Client: My target is a polyketide cyclase from Bacteroidota, with this sequence: MKKIETSITIEASAEQVWQVLTDFKAYPLWSPTIKHFERQPIEGKRCAVILENPDGFKIKMNPRFLCIDPNRELRWKGELLIPGIFDGEHYFILEQVGEGKVRLIQGELFSGLLIPFCKKLLLTTNHGFELFNKAIKQYVEQKD

The starting design is a nanobody: EVQLVESGGGLVQAGGSLRLSCVASGITVSNSLIAWYRQPPGNERDWVATILGDVTLYADSVKGRFTVSRDNAKNTLYLQMNSLEPEDTATYYCWDNASMIWGQGTLVTVSS

Co-folded model of the target and the binder:
């Protein structure tokens, strides 16, 4: 299992960031990496997600949403091809770190037989998380 | 619009070789998860091989005999099929994960 985790401090409340994170139809307006949700995500259900890494590598996943906990956590898990080959559990966690400041944690747990052979994809994904974090920070803070 | 066009199928004797091509438009093959599938007559579509970045995967039934590759300049995916057996007779398709688009397929017939 391989973990990628990044964070960024956003000058906004957890509720303000949460509203942007869960406005799933608006992602194409601001997100450089998470591009489309096929339907409104519901905890316990599957919803297809289109992802694009900074190098242009595009992947469609059909994850099950594991947690939609307002102002705190958004988490999903999906697989490519079949389970156990290339699996990803993606999460966002919001932590209050001061008045009007929240830390956004974005990470993914990778598992499966292909993961040891996908080093370049994992490095590009980490860069993609950093670009996403900057984009959501800018989008949220410009709405104040 | 995504379009995938397979070619290179035909009639070949057992033990022979064929090279299939999948020409893509509307996507860049080097930035896509693309797979080869095949549908034997009267059967469901079976996974054959996948290319993901620099990594290739093969179904057990074709390991050591088939090789997937790509030519980024031509935006084309290839399936080199060696040591063909009558059981390899099928219509071969390429499939793009992100768009969920299939090609129209190319028929491979392996005679004994």
């Amino acid at each position: 299992m391989k973990k990628i985790e990044t964070s960024i401090t956003i000058e906004a409340s957890a509720e303000q960031v949460w509203q942007v994170l869960t406005d799933f139809k608006a992602y194409p307006l601001w997100s450089p990496t998470i591009k489309h949700f096929e339907r409104q995500p519901i905890e316990g259900k599957r919803c297809a997600v289109i992802l694009e890494n900074p190098d242009g590598f595009k992947i469609k996943m059909n994850p099950r949403f594991l947690c939609i906990d307002p102002n705190r956590e958004l988490r999903w898990k999906g697989e490519l091809l079949i389970p156990g080959i290339f699996d990803g559990e993606h999460y966002f966690i919001l932590e209050q770190v001061g008045e009007g400041k929240v830390r956004l944690i974005q990470g993914e747990l990778f598992s499966g037989l292909l993961i040891p052979f996908c080093k370049k994809l994992l490095l590009t994904t980490n860069h993609g998380f950093e670009l996403f974090n900057k984009a959501i920070k800018q989008y949220v803070e410009q709405k104040d | 619009e995504v379009q995938l066009v397979e070619s290179g199928g035909g009639l070949v004797q057992a033990g022979g070789s064929l090279r299939l091509s999948c020409v893509a438009s509307g996507i860049t093959v080097s930035n896509s998860l693309i797979a080869w599938y095949r549908q034997p007559p009267g059967n469901e579509r079976d996974w054959v091989a996948t290319i993901l970045g620099d990594v290739t995967l093969y179904a057990d039934s074709v390991k050591g005999r088939f090789t997937v590759s790509r030519d980024n300049a031509k935006n084309t995916l290839y399936l080199q099929m060696n040591s063909l057996e009558p059981e390899d007779t099928a219509t071969y398709y390429c499939w793009d994960n992100a768009s969920m688009i299939w090609g129209q397929g190319t028929l491979v017939t392996v005679s004994s």

How does it sit on the target?

Consultant: It has no reliably predicted position there. All the structures and effects I describe come from a prediction model, so real binding may differ. Residues are numbered sequentially along each chain, without an antibody numbering scheme.

Client: What does N31→L do, in the binder's CDR1 loop?

Consultant: With the starting pose uncertain, N31 has no contacts to assign. The variant is expected to be a stronger binder and becomes the best design so far. L31 rests against target G56 and F57, and its backbone hydrogen bonds to that of target K58. A nonpolar side chain probably suits the phenylalanine and helps settle the loop along this strand.

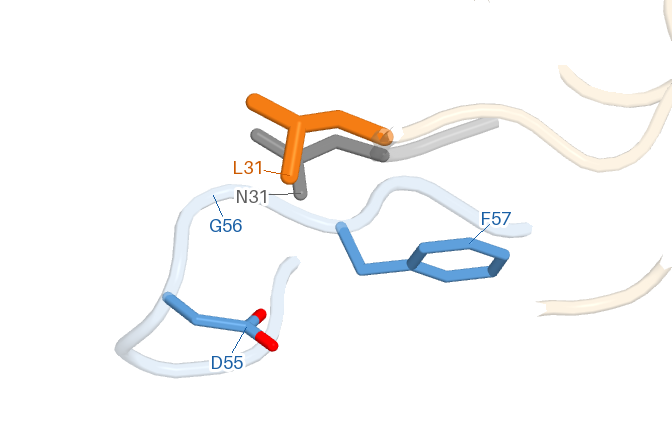
N31→L near target D55, G56 and F57, with the old side chain gray, the new one orange and target residues blue. These views use one predicted model apiece and draw its polar contacts as dashes; a bond that most other predictions lack is treated as absent in the text.

Client: Keeping L31, what about L52→D with D54→H in CDR2?

Consultant: Binder L52 lies against target F57, F86 and L121, while D54 only grazes target K120. The pair is predicted to be severely damaging, leaving no dependable pose. Burying a charge among those hydrophobic residues is a likely cause, though neither replacement is tested alone.

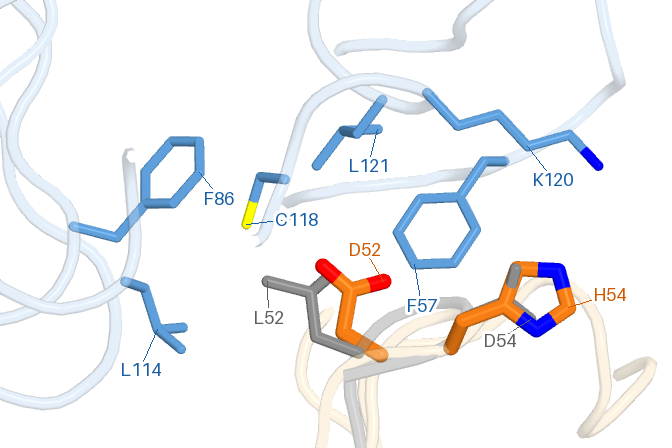
L52→D and D54→H laid onto the earlier pose, near target F57, F86, K120 and L121.

Client: And V29→I in CDR1?

Consultant: Binder V29 makes no consistent contact with the target. The replacement is predicted to be tolerated, without a gain, so valine stays. Isoleucine finds no steady partner either, which may be why the extra carbon matters little.

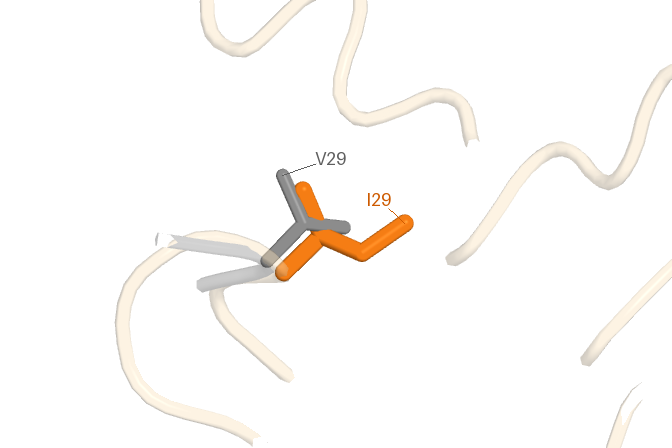
V29→I, with no target residue close enough to be drawn.

Client: Suppose the binder takes L31→Q.

Consultant: That replaces the leucine lying on target G56 and F57, and a weaker binder is expected. Glutamine keeps the G56 contact and the backbone bond to target K58, and adds a hydrogen bond to the backbone of target D55. It loses target F57, suggesting that nonpolar packing is worth more here than the added bond.

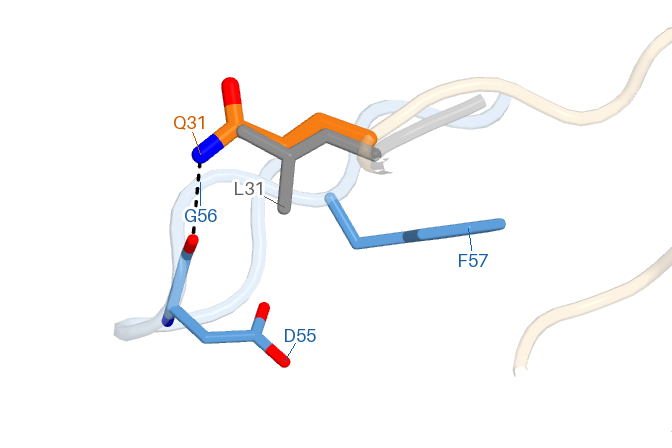
L31→Q beside target D55, G56 and F57.

Client: How do V55→Y in CDR2 and N97→E in CDR3 fare together?

Consultant: Binder V55 touches target L114 and F117, and N97 lies against target K60, hydrogen bonding to its backbone. This variant is expected to be a much weaker binder, and its placement becomes uncertain. Tyrosine may crowd its site, or glutamate may forfeit the backbone bond, but the effects cannot be separated.

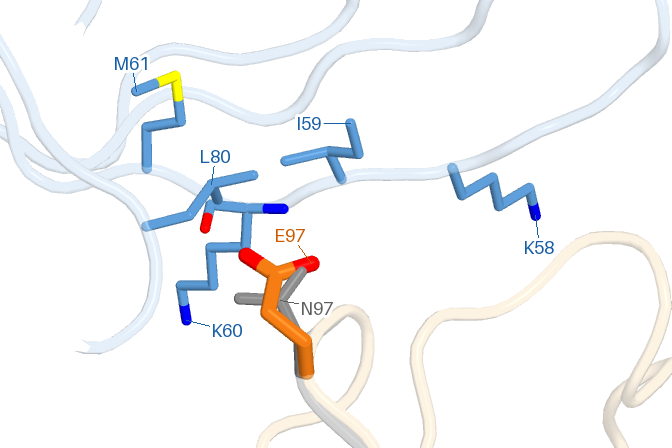
N97→E laid onto the earlier pose, near target K58, I59, K60 and L80.

Client: What happens with S32→Y in CDR1?

Consultant: Binder S32 just brushes target F57 and K58. Tyrosine is predicted to be damaging. It packs against K58, while binder A98 loses its contact with that lysine. Elsewhere, binder W47 gains target L81 and binder D54 forms a salt bridge with target K120. Possibly the large ring displaces CDR3 at a cost these gains do not cover.

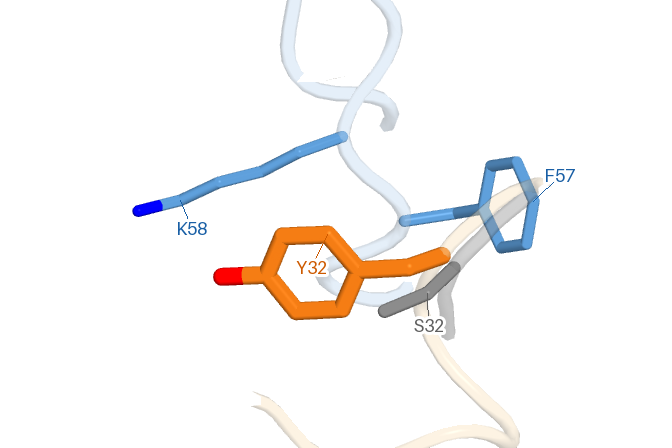
S32→Y beside target F57 and K58.

Client: What about L52→W?

Consultant: Here the binder's leucine meets target F57, F86 and L121. A far weaker binder is expected, with no trustworthy pose. Tryptophan is hydrophobic too, so its broad, rigid ring is probably too much for the space.

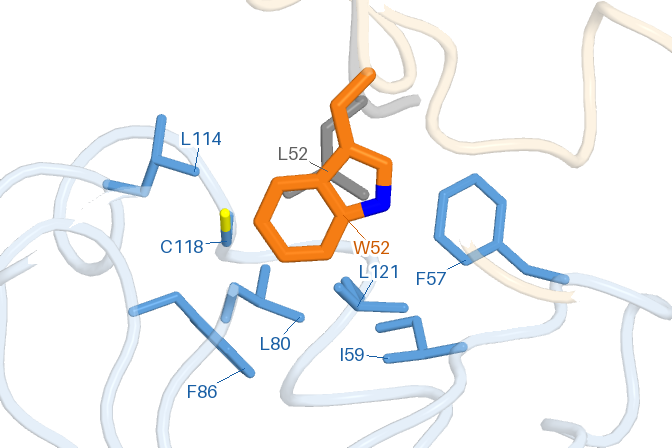
L52→W among target F57, L80, F86 and L121.

Client: And S32→N?

Consultant: The binder's serine has only glancing contact with target F57 and K58. Asparagine is predicted to be tolerated but no better, and is not kept. It touches the same pair just as lightly, which may explain the indifference, although binder L33 now reaches target F57.

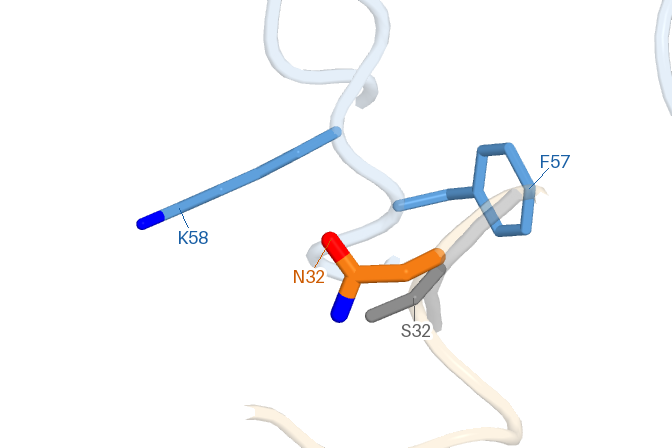
S32→N next to target F57 and K58.

Client: In CDR3, what does A98→Q do?

Consultant: Binder A98 sits against target K58. The variant is expected to be a weaker binder. Glutamine still touches K58, binder L33 and W47 gain target F57 and L81 respectively, and binder D54 forms a salt bridge with target K120. These contacts do not explain the decline.

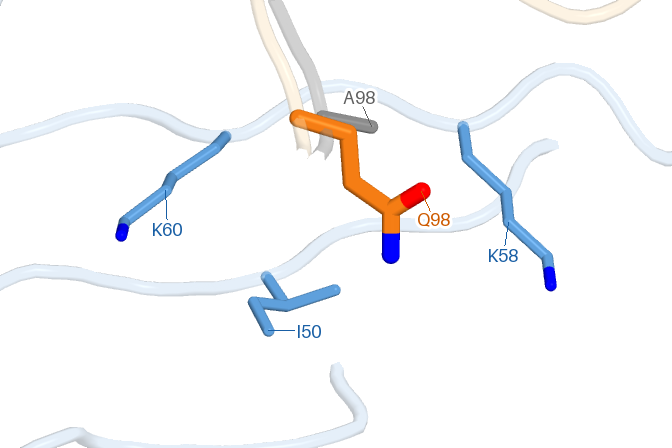
A98→Q near target I50, K58 and K60.

Client: How does L31→E compare with the best design so far?

Consultant: Binder L31 covers target G56 and F57 and pairs its backbone with target K58. Glutamate is predicted to be highly damaging, and no clear pose remains. A charged group presumably pays heavily for shedding water beside the aromatic ring.

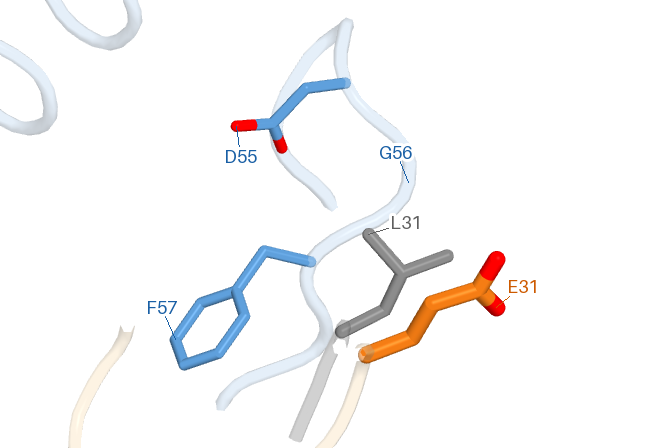
L31→E beside target D55, G56 and F57.

Client: And A98→D?

Consultant: This replaces the binder's alanine against target K58. A much weaker binder is expected, without a reliable placement. A nearby lysine does not guarantee a useful salt bridge: the alanine may meet its hydrocarbon stem, where a carboxylate would fit poorly.

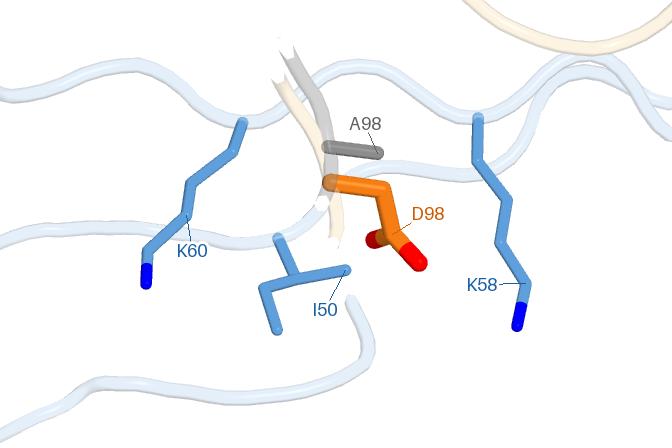
A98→D near target I50, K58 and K60.

Client: What about G53→Y in CDR2?

Consultant: Binder G53 scarcely reaches target F57. The replacement is predicted to be strongly advantageous, and this variant becomes the best design so far. Tyrosine hydrogen bonds to target N53 and D55 and packs against target D55, F57, K120, L121 and T124. Binder L33 also gains target F57. The ring appears to fill space between the target's strand and helix, while its hydroxyl can serve the polar neighbours.

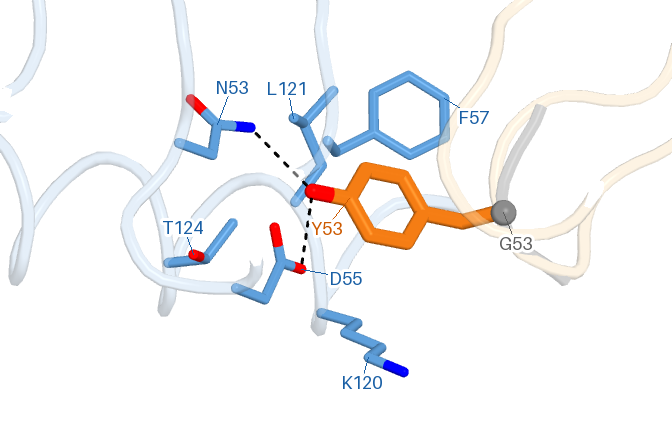
G53→Y among target N53, D55, F57, K120, L121 and T124.

Client: With L31 and Y53 in the binder, what does S30→E do in CDR1?

Consultant: Binder S30 only skims target F57. Predicted binding is essentially unchanged, so serine stays. Glutamate skims the same residue, and its charge probably remains in water.

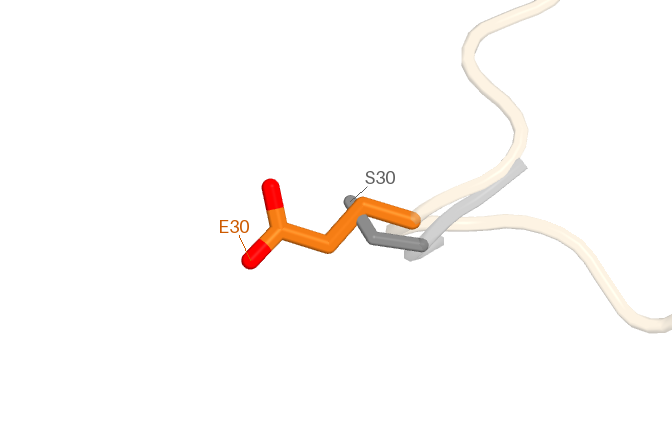
S30→E, with no target residue near enough to be drawn.

Client: And L52→M?

Consultant: In the best design so far, L52 rests on target F57. Methionine is predicted to be tolerated, with no advantage to carry forward. It touches target F57 and L80. Being nonpolar and flexible, it can plausibly adapt where tryptophan cannot.

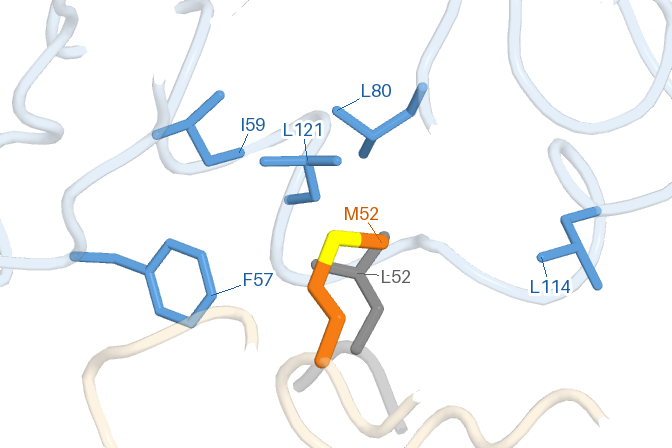
L52→M near target F57, I59, L80 and L121.

Client: What happens with L33→W in CDR1?

Consultant: Binder L33 nestles against target F57 and L80. Tryptophan is predicted to be very damaging, and the nanobody can no longer be placed with confidence. The likely trouble is too much bulk in a space leucine already fills.

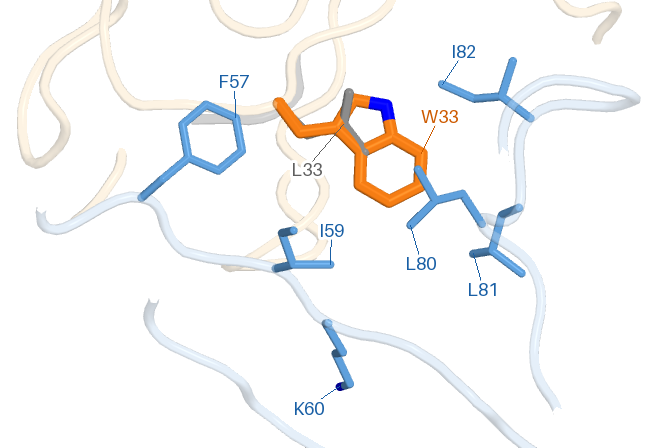
L33→W laid onto the earlier pose, near target F57, I59, L80 and L81.

Client: How about N97→Q together with A98→S?

Consultant: Binder N97 touches target K60 and bonds to its backbone, while A98 meets target K58. The variant is expected to be a far weaker binder. Q97 keeps the hydrogen bond but packs against target L80 instead, and S98 retains target K58. Farther away, binder L33 loses target F57, and binder Y53 loses its bond to target N53 and its packing against target D55. The pair may shift the whole nanobody, though neither replacement can be singled out.

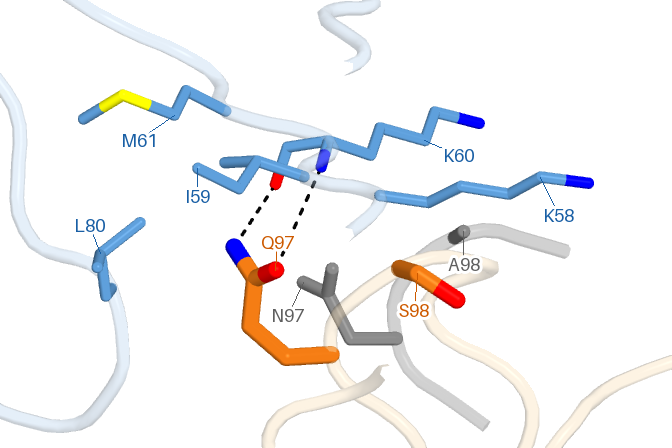
N97→Q and A98→S near target K58, K60 and L80.

Client: And S32→M with V55→W?

Consultant: Binder S32 lightly touches target F57, and V55 lies on target L114 and F117. Together the replacements are predicted to be damaging. M32 presses on target K58, while W55 keeps valine's partners. Extra bulk at either site could be responsible, but the contacts do not settle it.

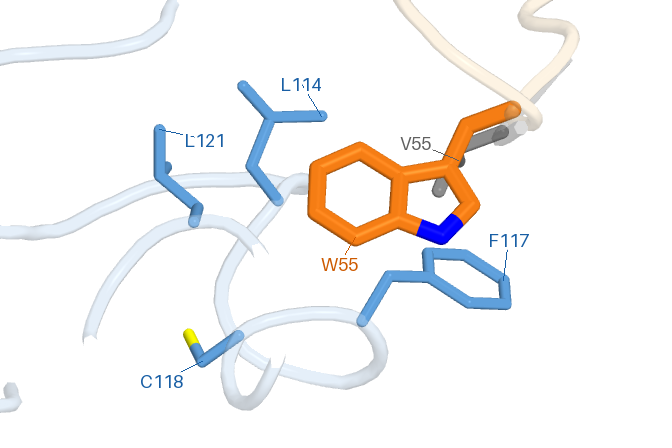
V55→W near target L114, F117, C118 and L121.

Client: What about S32→H with L57→A, the latter in CDR2?

Consultant: Binder S32 grazes target F57, and binder L57 contacts target I85 and L114. A stronger binder is expected, making this the best design so far. H32 only brushes target F57 and K58, A57 keeps target L114 but loses I85, and binder L52 regains target L121. A smaller side chain might let CDR2 settle closer, but the gain belongs to the pair.

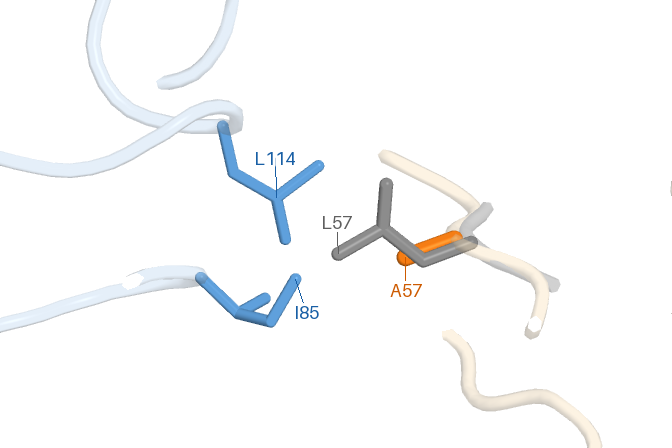
L57→A beside target I85 and L114.

Client: Which design comes out best overall?

Consultant: The one carrying N31→L, S32→H, G53→Y and L57→A. It has a confidently predicted interface and is expected to be a much stronger binder than the start. Its sequence is: EVQLVESGGGLVQAGGSLRLSCVASGITVSLHLIAWYRQPPGNERDWVATILYDVTAYADSVKGRFTVSRDNAKNTLYLQMNSLEPEDTATYYCWDNASMIWGQGTLVTVSS

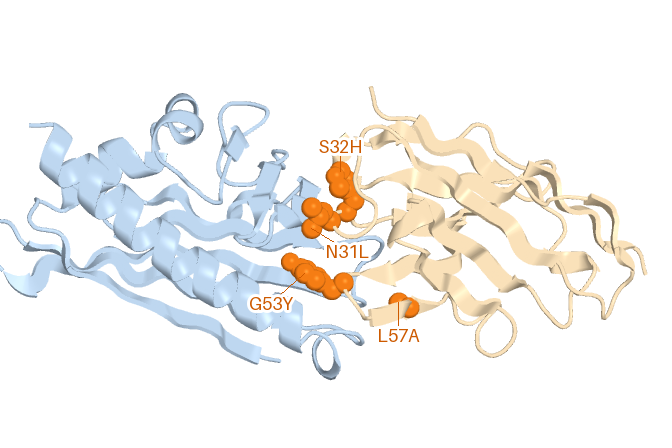
The whole final complex, with the target pale blue, the binder pale orange and side chains that differ from the start as orange spheres.

Client: So what does this target want from a binder?

Consultant: The predictions favor a well-fitted hydrophobic cluster around target F57, supplied by binder L31, L33, L52 and Y53. Leucine suits the first three, with methionine tolerated at 52. Tyrosine at 53 adds both packing against the helix and hydrogen bonds to target N53 and D55.

Around that core, binder V55 and A57 cover target L114, and framework W47 and CDR2 T50 meet target L81. Binder L31 and N97 hydrogen bond to the backbone of target K58 and K60 respectively, while binder A98 and M100 lie against those lysines. Small, neutral alanine is favored at binder position 98, and histidine at 32 with alanine at 57 is favored as a pair. Positions 29 and 30 appear peripheral.

On the binder, the predictions argue against polar or acidic side chains at 31, glutamine or aspartate at 98, tryptophan at 33 or 52, and tyrosine at 32. They favor filling open space while keeping already packed side chains modest in size, since added contacts alone do not ensure better predicted binding.